Substitutions in a minibinder against small nuclear ribonucleoprotein G

The target was small nuclear ribonucleoprotein G: MSKAHPPELKKFMDKKLSLKLNGGRHVQGILRGFDPFMNLVIDECVEMATSGQQNNIGMVVIRGNSIIMLEALERV

The starting minibinder, which served as the first parent: GRIIVRGPGFKLTLELDEQGNIDYLRIDAEDKSPPVLQKVVEEVREIAPLYGEENEREWLRFADVIEAAQ

Modelled complex:
Amino acid sequence: MSKAHPPELKKFMDKKLSLKLNGGRHVQGILRGFDPFMNLVIDECVEMATSGQQNNIGMVVIRGNSIIMLEALERV
Amino acid sequence: GRIIVRGPGFKLTLELDEQGNIDYLRIDAEDKSPPVLQKVVEEVREIAPLYGEENEREWLRFADVIEAAQ
């Protein structure tokens, strides 16, 4: 049984998440929506640059295949 | 790669990987109210067929998830 796409995404709605993406990218933002393919709508998204700089990038839709790791930053 | 699309009250930036597949979509808008996001959805659906049949399905999924998030 795989946990690659856990059903808990409903629990994370409107919660701040930390996402590790392909290519070493790291973003944080608020989960506003998702679909069965784990495409995510993230609001107030901030990119954590390797330089230590944080870039506000606003609202993004992240392709599910780009997600390596997903972590809630708030208790659910 | 990167594709930039401008519409009324918003700018879309689509980041593509080395194979030309969709990586993620950035939505820039001062006002992210439901009327403006619906215009984003309509724009994504309108441009979806322009980038190949395989990418069209992914664009349409993106439009759907944005619409559902409202």

All structures and binding outcomes here were predicted from modelled complexes, not measured.

Under I22->R/E58->P, predicted binding was severely impaired. Binder residue 22 kept its backbone hydrogen bond to target R63 but now placed a positive charge beside it, while P58 lost the salt bridge that E58 had made with the same arginine. Repulsion and the strain of proline in a helix may both have contributed.

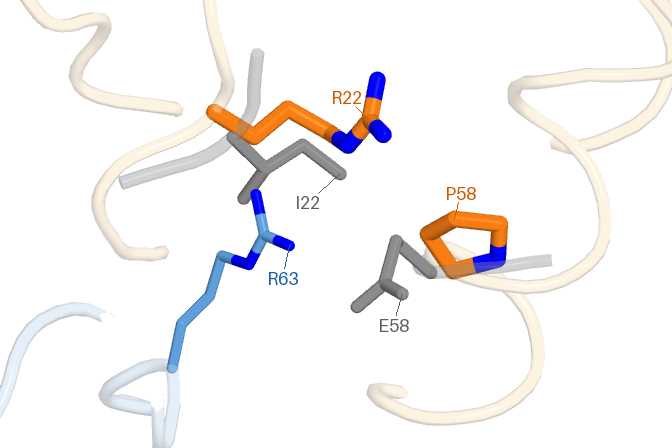
I22->R/E58->P beside target R63, with old side chains in gray, new ones in orange and target residues in blue. Dashes in these pictures mark polar contacts in a single prediction; the discussion ignores those that don't recur across predictions.

On the next prediction, F62->W/I66->M would make binding much weaker. Both binder helix positions kept their partners: residue 62 lay against target N39, V61 and R63, and residue 66 against V61. The binder even added contacts, from the L16 backbone to target R25 and from Y24 to target I57, so the contacts did not explain the loss.

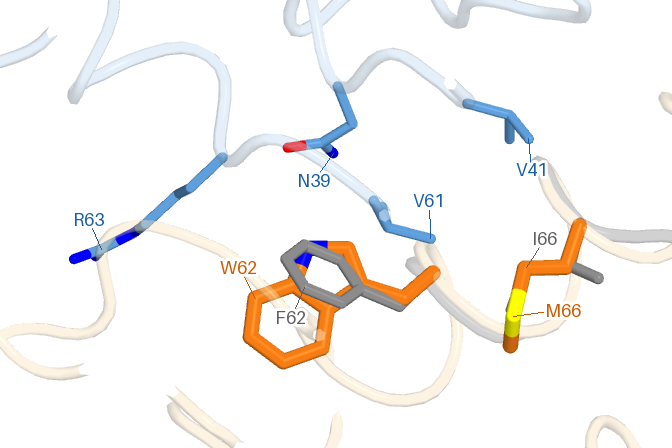
F62->W/I66->M with target N39, V41, V61 and R63.

The computed outcome of I27->F/R61->Y was a large loss of binding. In the parent, I27 met target M59 through both a backbone hydrogen bond and side-chain packing, and R61 rested against target F37. The mutant could not be placed reliably on the target, leaving it unclear whether one new ring or both fitted badly.

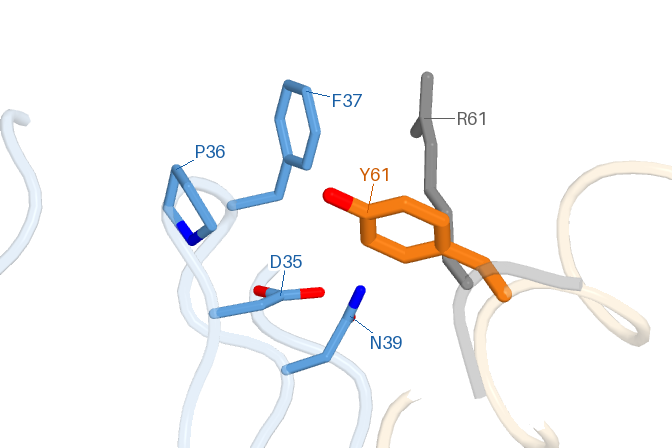
R61->Y with target D35, P36, F37 and N39.

In predicted binding, Y24->L/R61->F made the binder inferior to the parent. Binder Y24 had lain against target R25 and I62, whereas the smaller leucine only grazed these and their neighbors. The salt bridge to target R25 passed from binder D23 to E15, and F61 retained the contact with target F37. Looser packing at position 24 was a plausible cause, though not an isolated one.

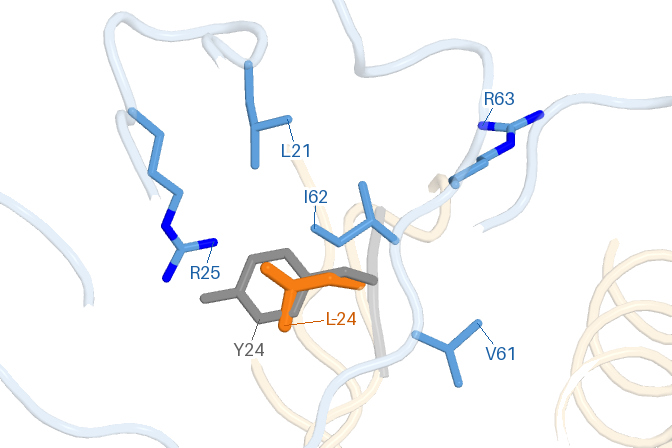
Y24->L with target L21, R25, V61, I62 and R63.

There was reason to expect that R26->P/F62->Y would make binding far weaker. Binder R26 had touched target I57 and V60 and hydrogen-bonded to the I57 backbone, while F62 had covered target N39, V61 and R63. No dependable complex emerged for the mutant. Proline may have distorted the binder strand that paired with the target, and the tyrosine hydroxyl may have been hard to bury.

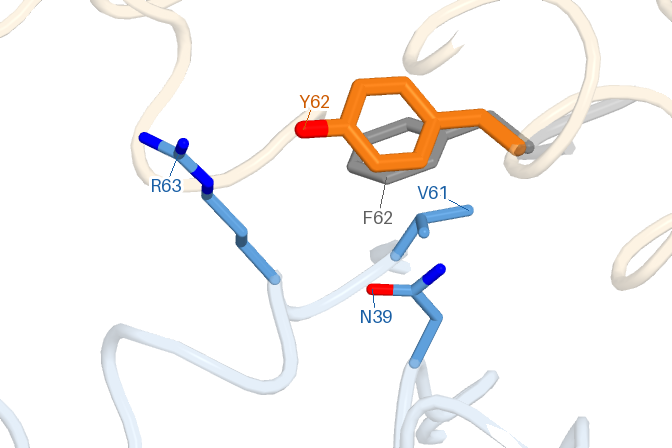
F62->Y with target N39, V61 and R63.

Modelled binding under D23->P/R26->M was greatly impaired. Binder D23 had formed a salt bridge with target R25, a backbone pairing with R63 and hydrogen bonds to S66. Proline has neither a carboxylate nor a backbone NH, so it probably could not sustain this network. The mutant's position on the target was too uncertain to show whether M26 replaced the arginine's contacts.

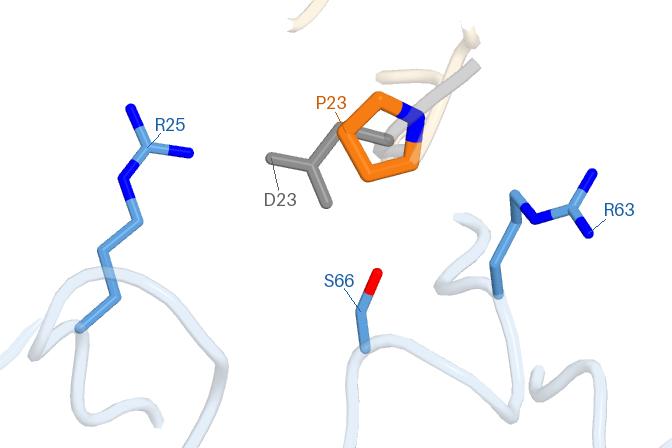
D23->P with target R25, R63 and S66.

Y24->Q/I27->V was predicted to make binding weaker. Binder Q24 formed a hydrogen bond to target R25 but gave up the tyrosine's packing against R25 and I62. Binder V27 preserved both kinds of contact with target M59. This suggested that a polar bond was poor compensation for nonpolar contact at position 24, although the smaller valine could also have mattered.

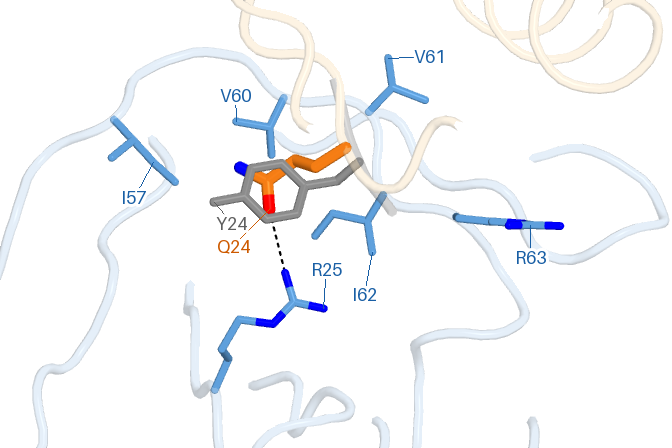
Y24->Q with target R25, I57, V60, V61, I62 and R63.

The predicted outcome of L25->Y/E58->G was a steep loss of binding. Binder L25 had paired its backbone with target V61 and packed against it, and E58 had formed a salt bridge with target R63. The mutant gave no trustworthy arrangement. Tyrosine might have crowded the paired strands, and flexible glycine might have loosened the helix.

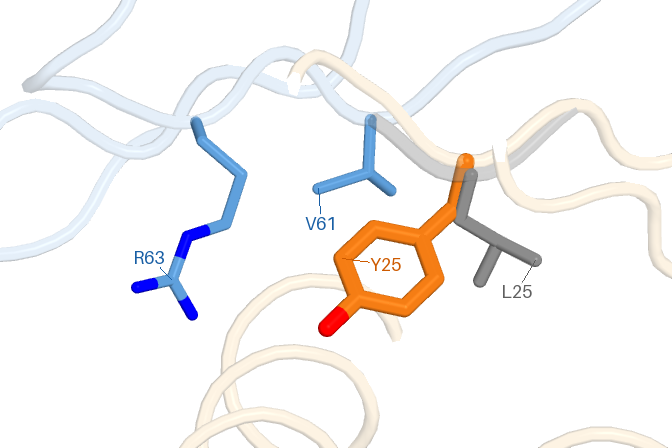
L25->Y with target V61 and R63.

As modelled, K32->I/F62->L left the binder inferior to the parent. Binder I32 still touched target M59 but lacked the lysine's salt bridge to target D43. Binder L62 kept target N39 and V61 but no longer reached R63 as the aromatic ring had. Each substitution removed an interaction, so either could have been responsible.

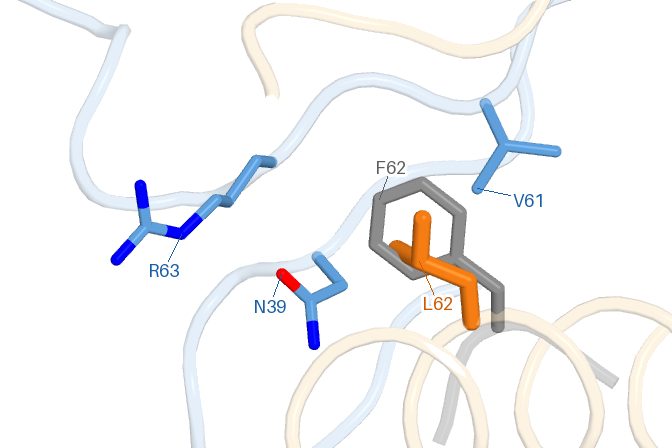
F62->L with target N39, V61 and R63.

I27->M/E58->V was expected to make binding much weaker. It altered the binder's contact with target M59 and removed the charge that paired with target R63, and the resulting complex was too uncertain to interpret. As a general matter, isoleucine suits strands better than methionine does, and valine suits helices less well than glutamate.

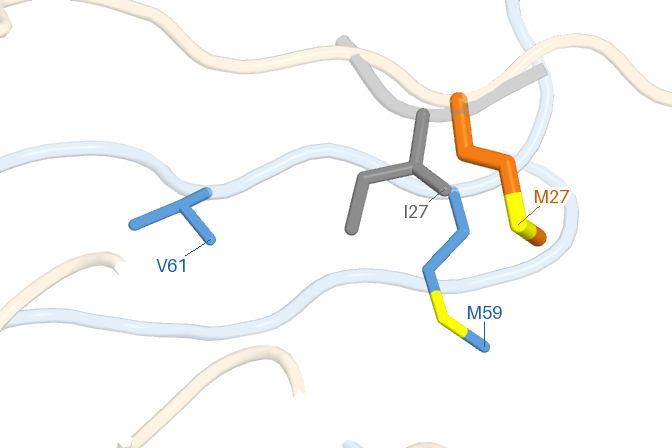
I27->M with target M59 and V61.

Predicted binding under L37->I/R61->N was essentially preserved. Binder residue 37 brushed target M59 before and after, and N61 lay against target F37 as the arginine had. Position 61 therefore seemed not to require a long, charged side chain. With no clear gain, the starting design remained the parent.

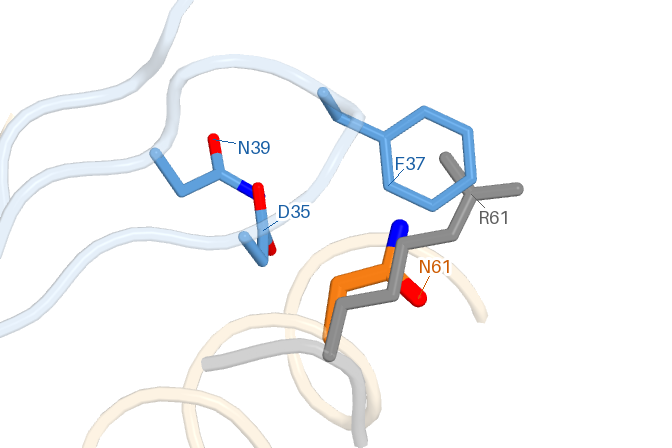
R61->N with target D35, F37 and N39.

According to the prediction, I22->T/F62->W would make binding weaker. Binder T22 kept the backbone hydrogen bond to target R63 and W62 kept the phenylalanine's partners, but binder Y24 lost contact with target I62. Tryptophan at 62 had now appeared in two poorer mutants, hinting that it was too bulky, though neither tested it alone.

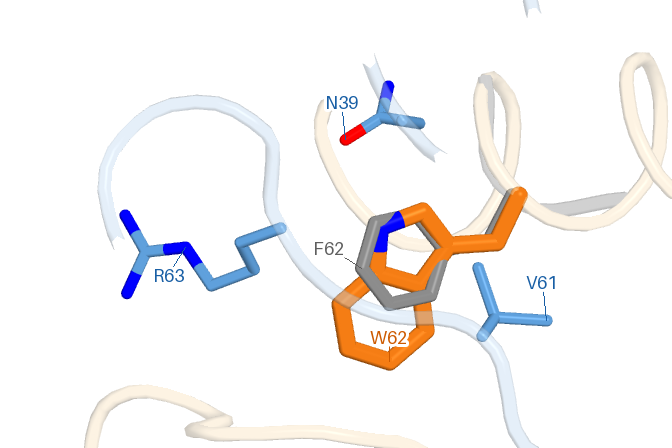
F62->W with target N39, V61 and R63.

The modelled outcome of Y24->F/E58->T was a gain in binding, and this mutant became the parent. Without its hydroxyl, the ring at binder position 24 left target R25 and settled among the nonpolar L21, I57, V60 and I62. Binder T58 packed against target R63 in place of the salt bridge, showing that an acid at 58 was dispensable. Elsewhere, binder F62 gained contact with target I62, and binder E15 replaced D23 as the partner of target R25. Better burial of the hydrophobic patch was a likely reason, but the two substitutions were not separated.

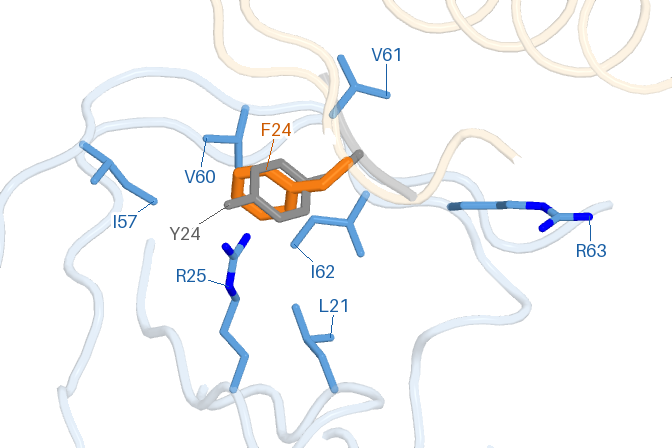
Y24->F with target L21, R25, I57, V60, V61, I62 and R63.

In terms of computed binding, G9->L/F24->M made the binder superior to that parent, and both substitutions were carried forward. Binder loop residue 9 had no persistent target contact in either form. M24 touched only target V60 and I62, the salt bridge to target R25 returned from binder E15 to D23, and binder R26 lost its hydrogen bond to target I57. These contacts did not readily explain the gain, which might have come from the fit of flexible methionine or from an effect of L9 on the fold.

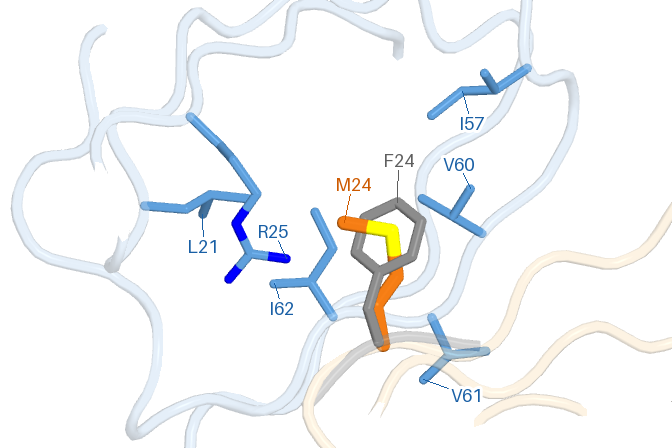
F24->M with target L21, R25, I57, V60, V61 and I62.

There was reason to expect that I22->V/L25->F would weaken binding, so the parent was retained. Binder V22 lost the backbone hydrogen bond to target R63 and only skimmed that residue. Binder F25 kept the leucine's backbone pairing and packing with target V61, although its larger ring may have fitted less comfortably.

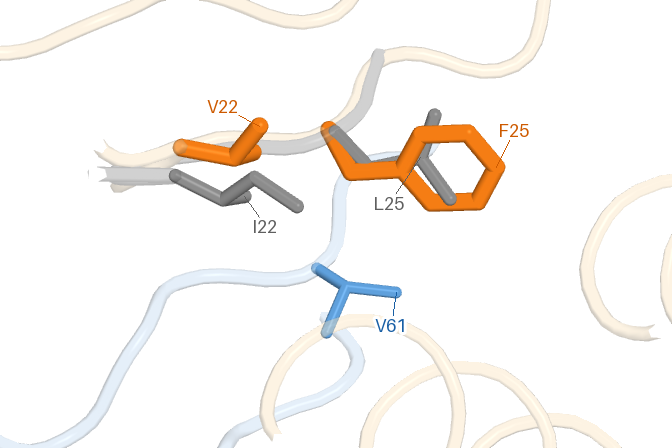
I22->V/L25->F with target V61.

Under I22->V/W59->L, predicted binding was improved, and the mutant became the parent. Binder V22 again only skimmed target R63, and binder helix residue 59 made no lasting target contact as tryptophan or leucine. The contacts offered no explanation, though an effect within the binder was possible. Because this mutant and the preceding one shared V22, their difference lay in a cost of F25, a benefit of L59, or both.

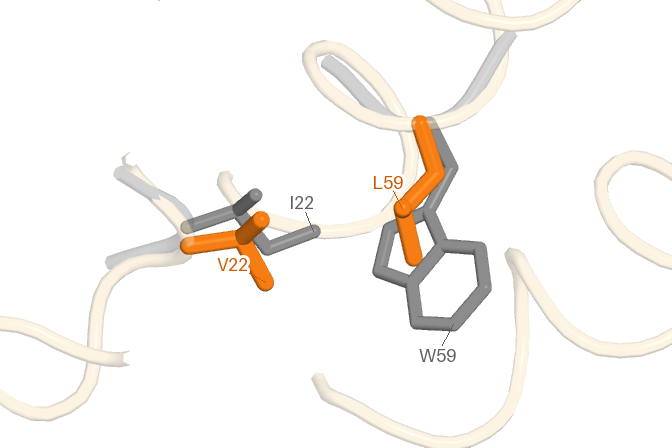
I22->V/W59->L, with no target residue near enough to be drawn.

This mutant was the best overall and was predicted to bind far better than the start, in a confidently modelled complex. It carried G9->L/I22->V/Y24->M/E58->T/W59->L.

Its sequence was: GRIIVRGPLFKLTLELDEQGNVDMLRIDAEDKSPPVLQKVVEEVREIAPLYGEENERTLLRFADVIEAAQ

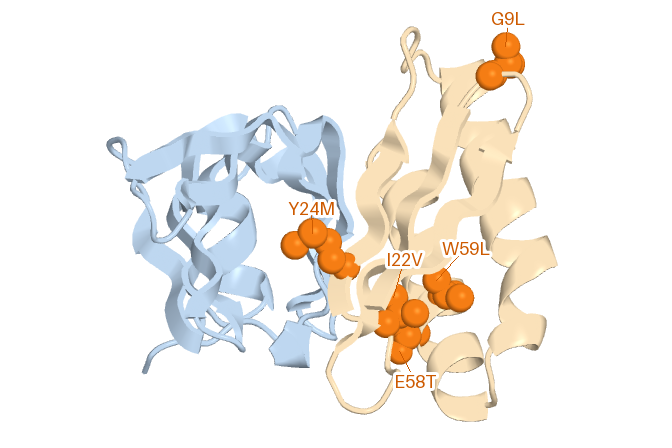
The whole final complex, with the target in pale blue, the binder in pale orange and side chains that differ from the start as orange spheres.

For this target, the predictions favored a binder strand whose D23, L25 and I27 paired backbone to backbone with target R63, V61 and M59. Along that strand they favored an acid at 23 facing target R25, aliphatic side chains at 25 and 27, and R26 lying across target I57 and V60. At binder position 24, the better designs placed phenylalanine or methionine against target V60 and I62, whereas leucine and glutamine appeared in poorer ones.

The binder helix supplied a second surface. F62 covered target N39, V61, I62 and R63, V65 met target F34, D35 and V41, and I66 met target V61. Binder position 61, against target F37, accepted arginine or asparagine. In the best design, target R63 had both a packing partner in binder T58 and an acidic partner in binder E54.

The predictions disfavored mutants with proline in the pairing strand, proline or glycine at helix position 58, a positive charge at 22 beside target R63, aromatic rings at 25, 27 or 61, or any tested replacement of F62. Since substitutions always came in pairs, these preferences remained inferences, as did any benefit from the leucines at binder positions 9 and 59, which made no steady contact with the target.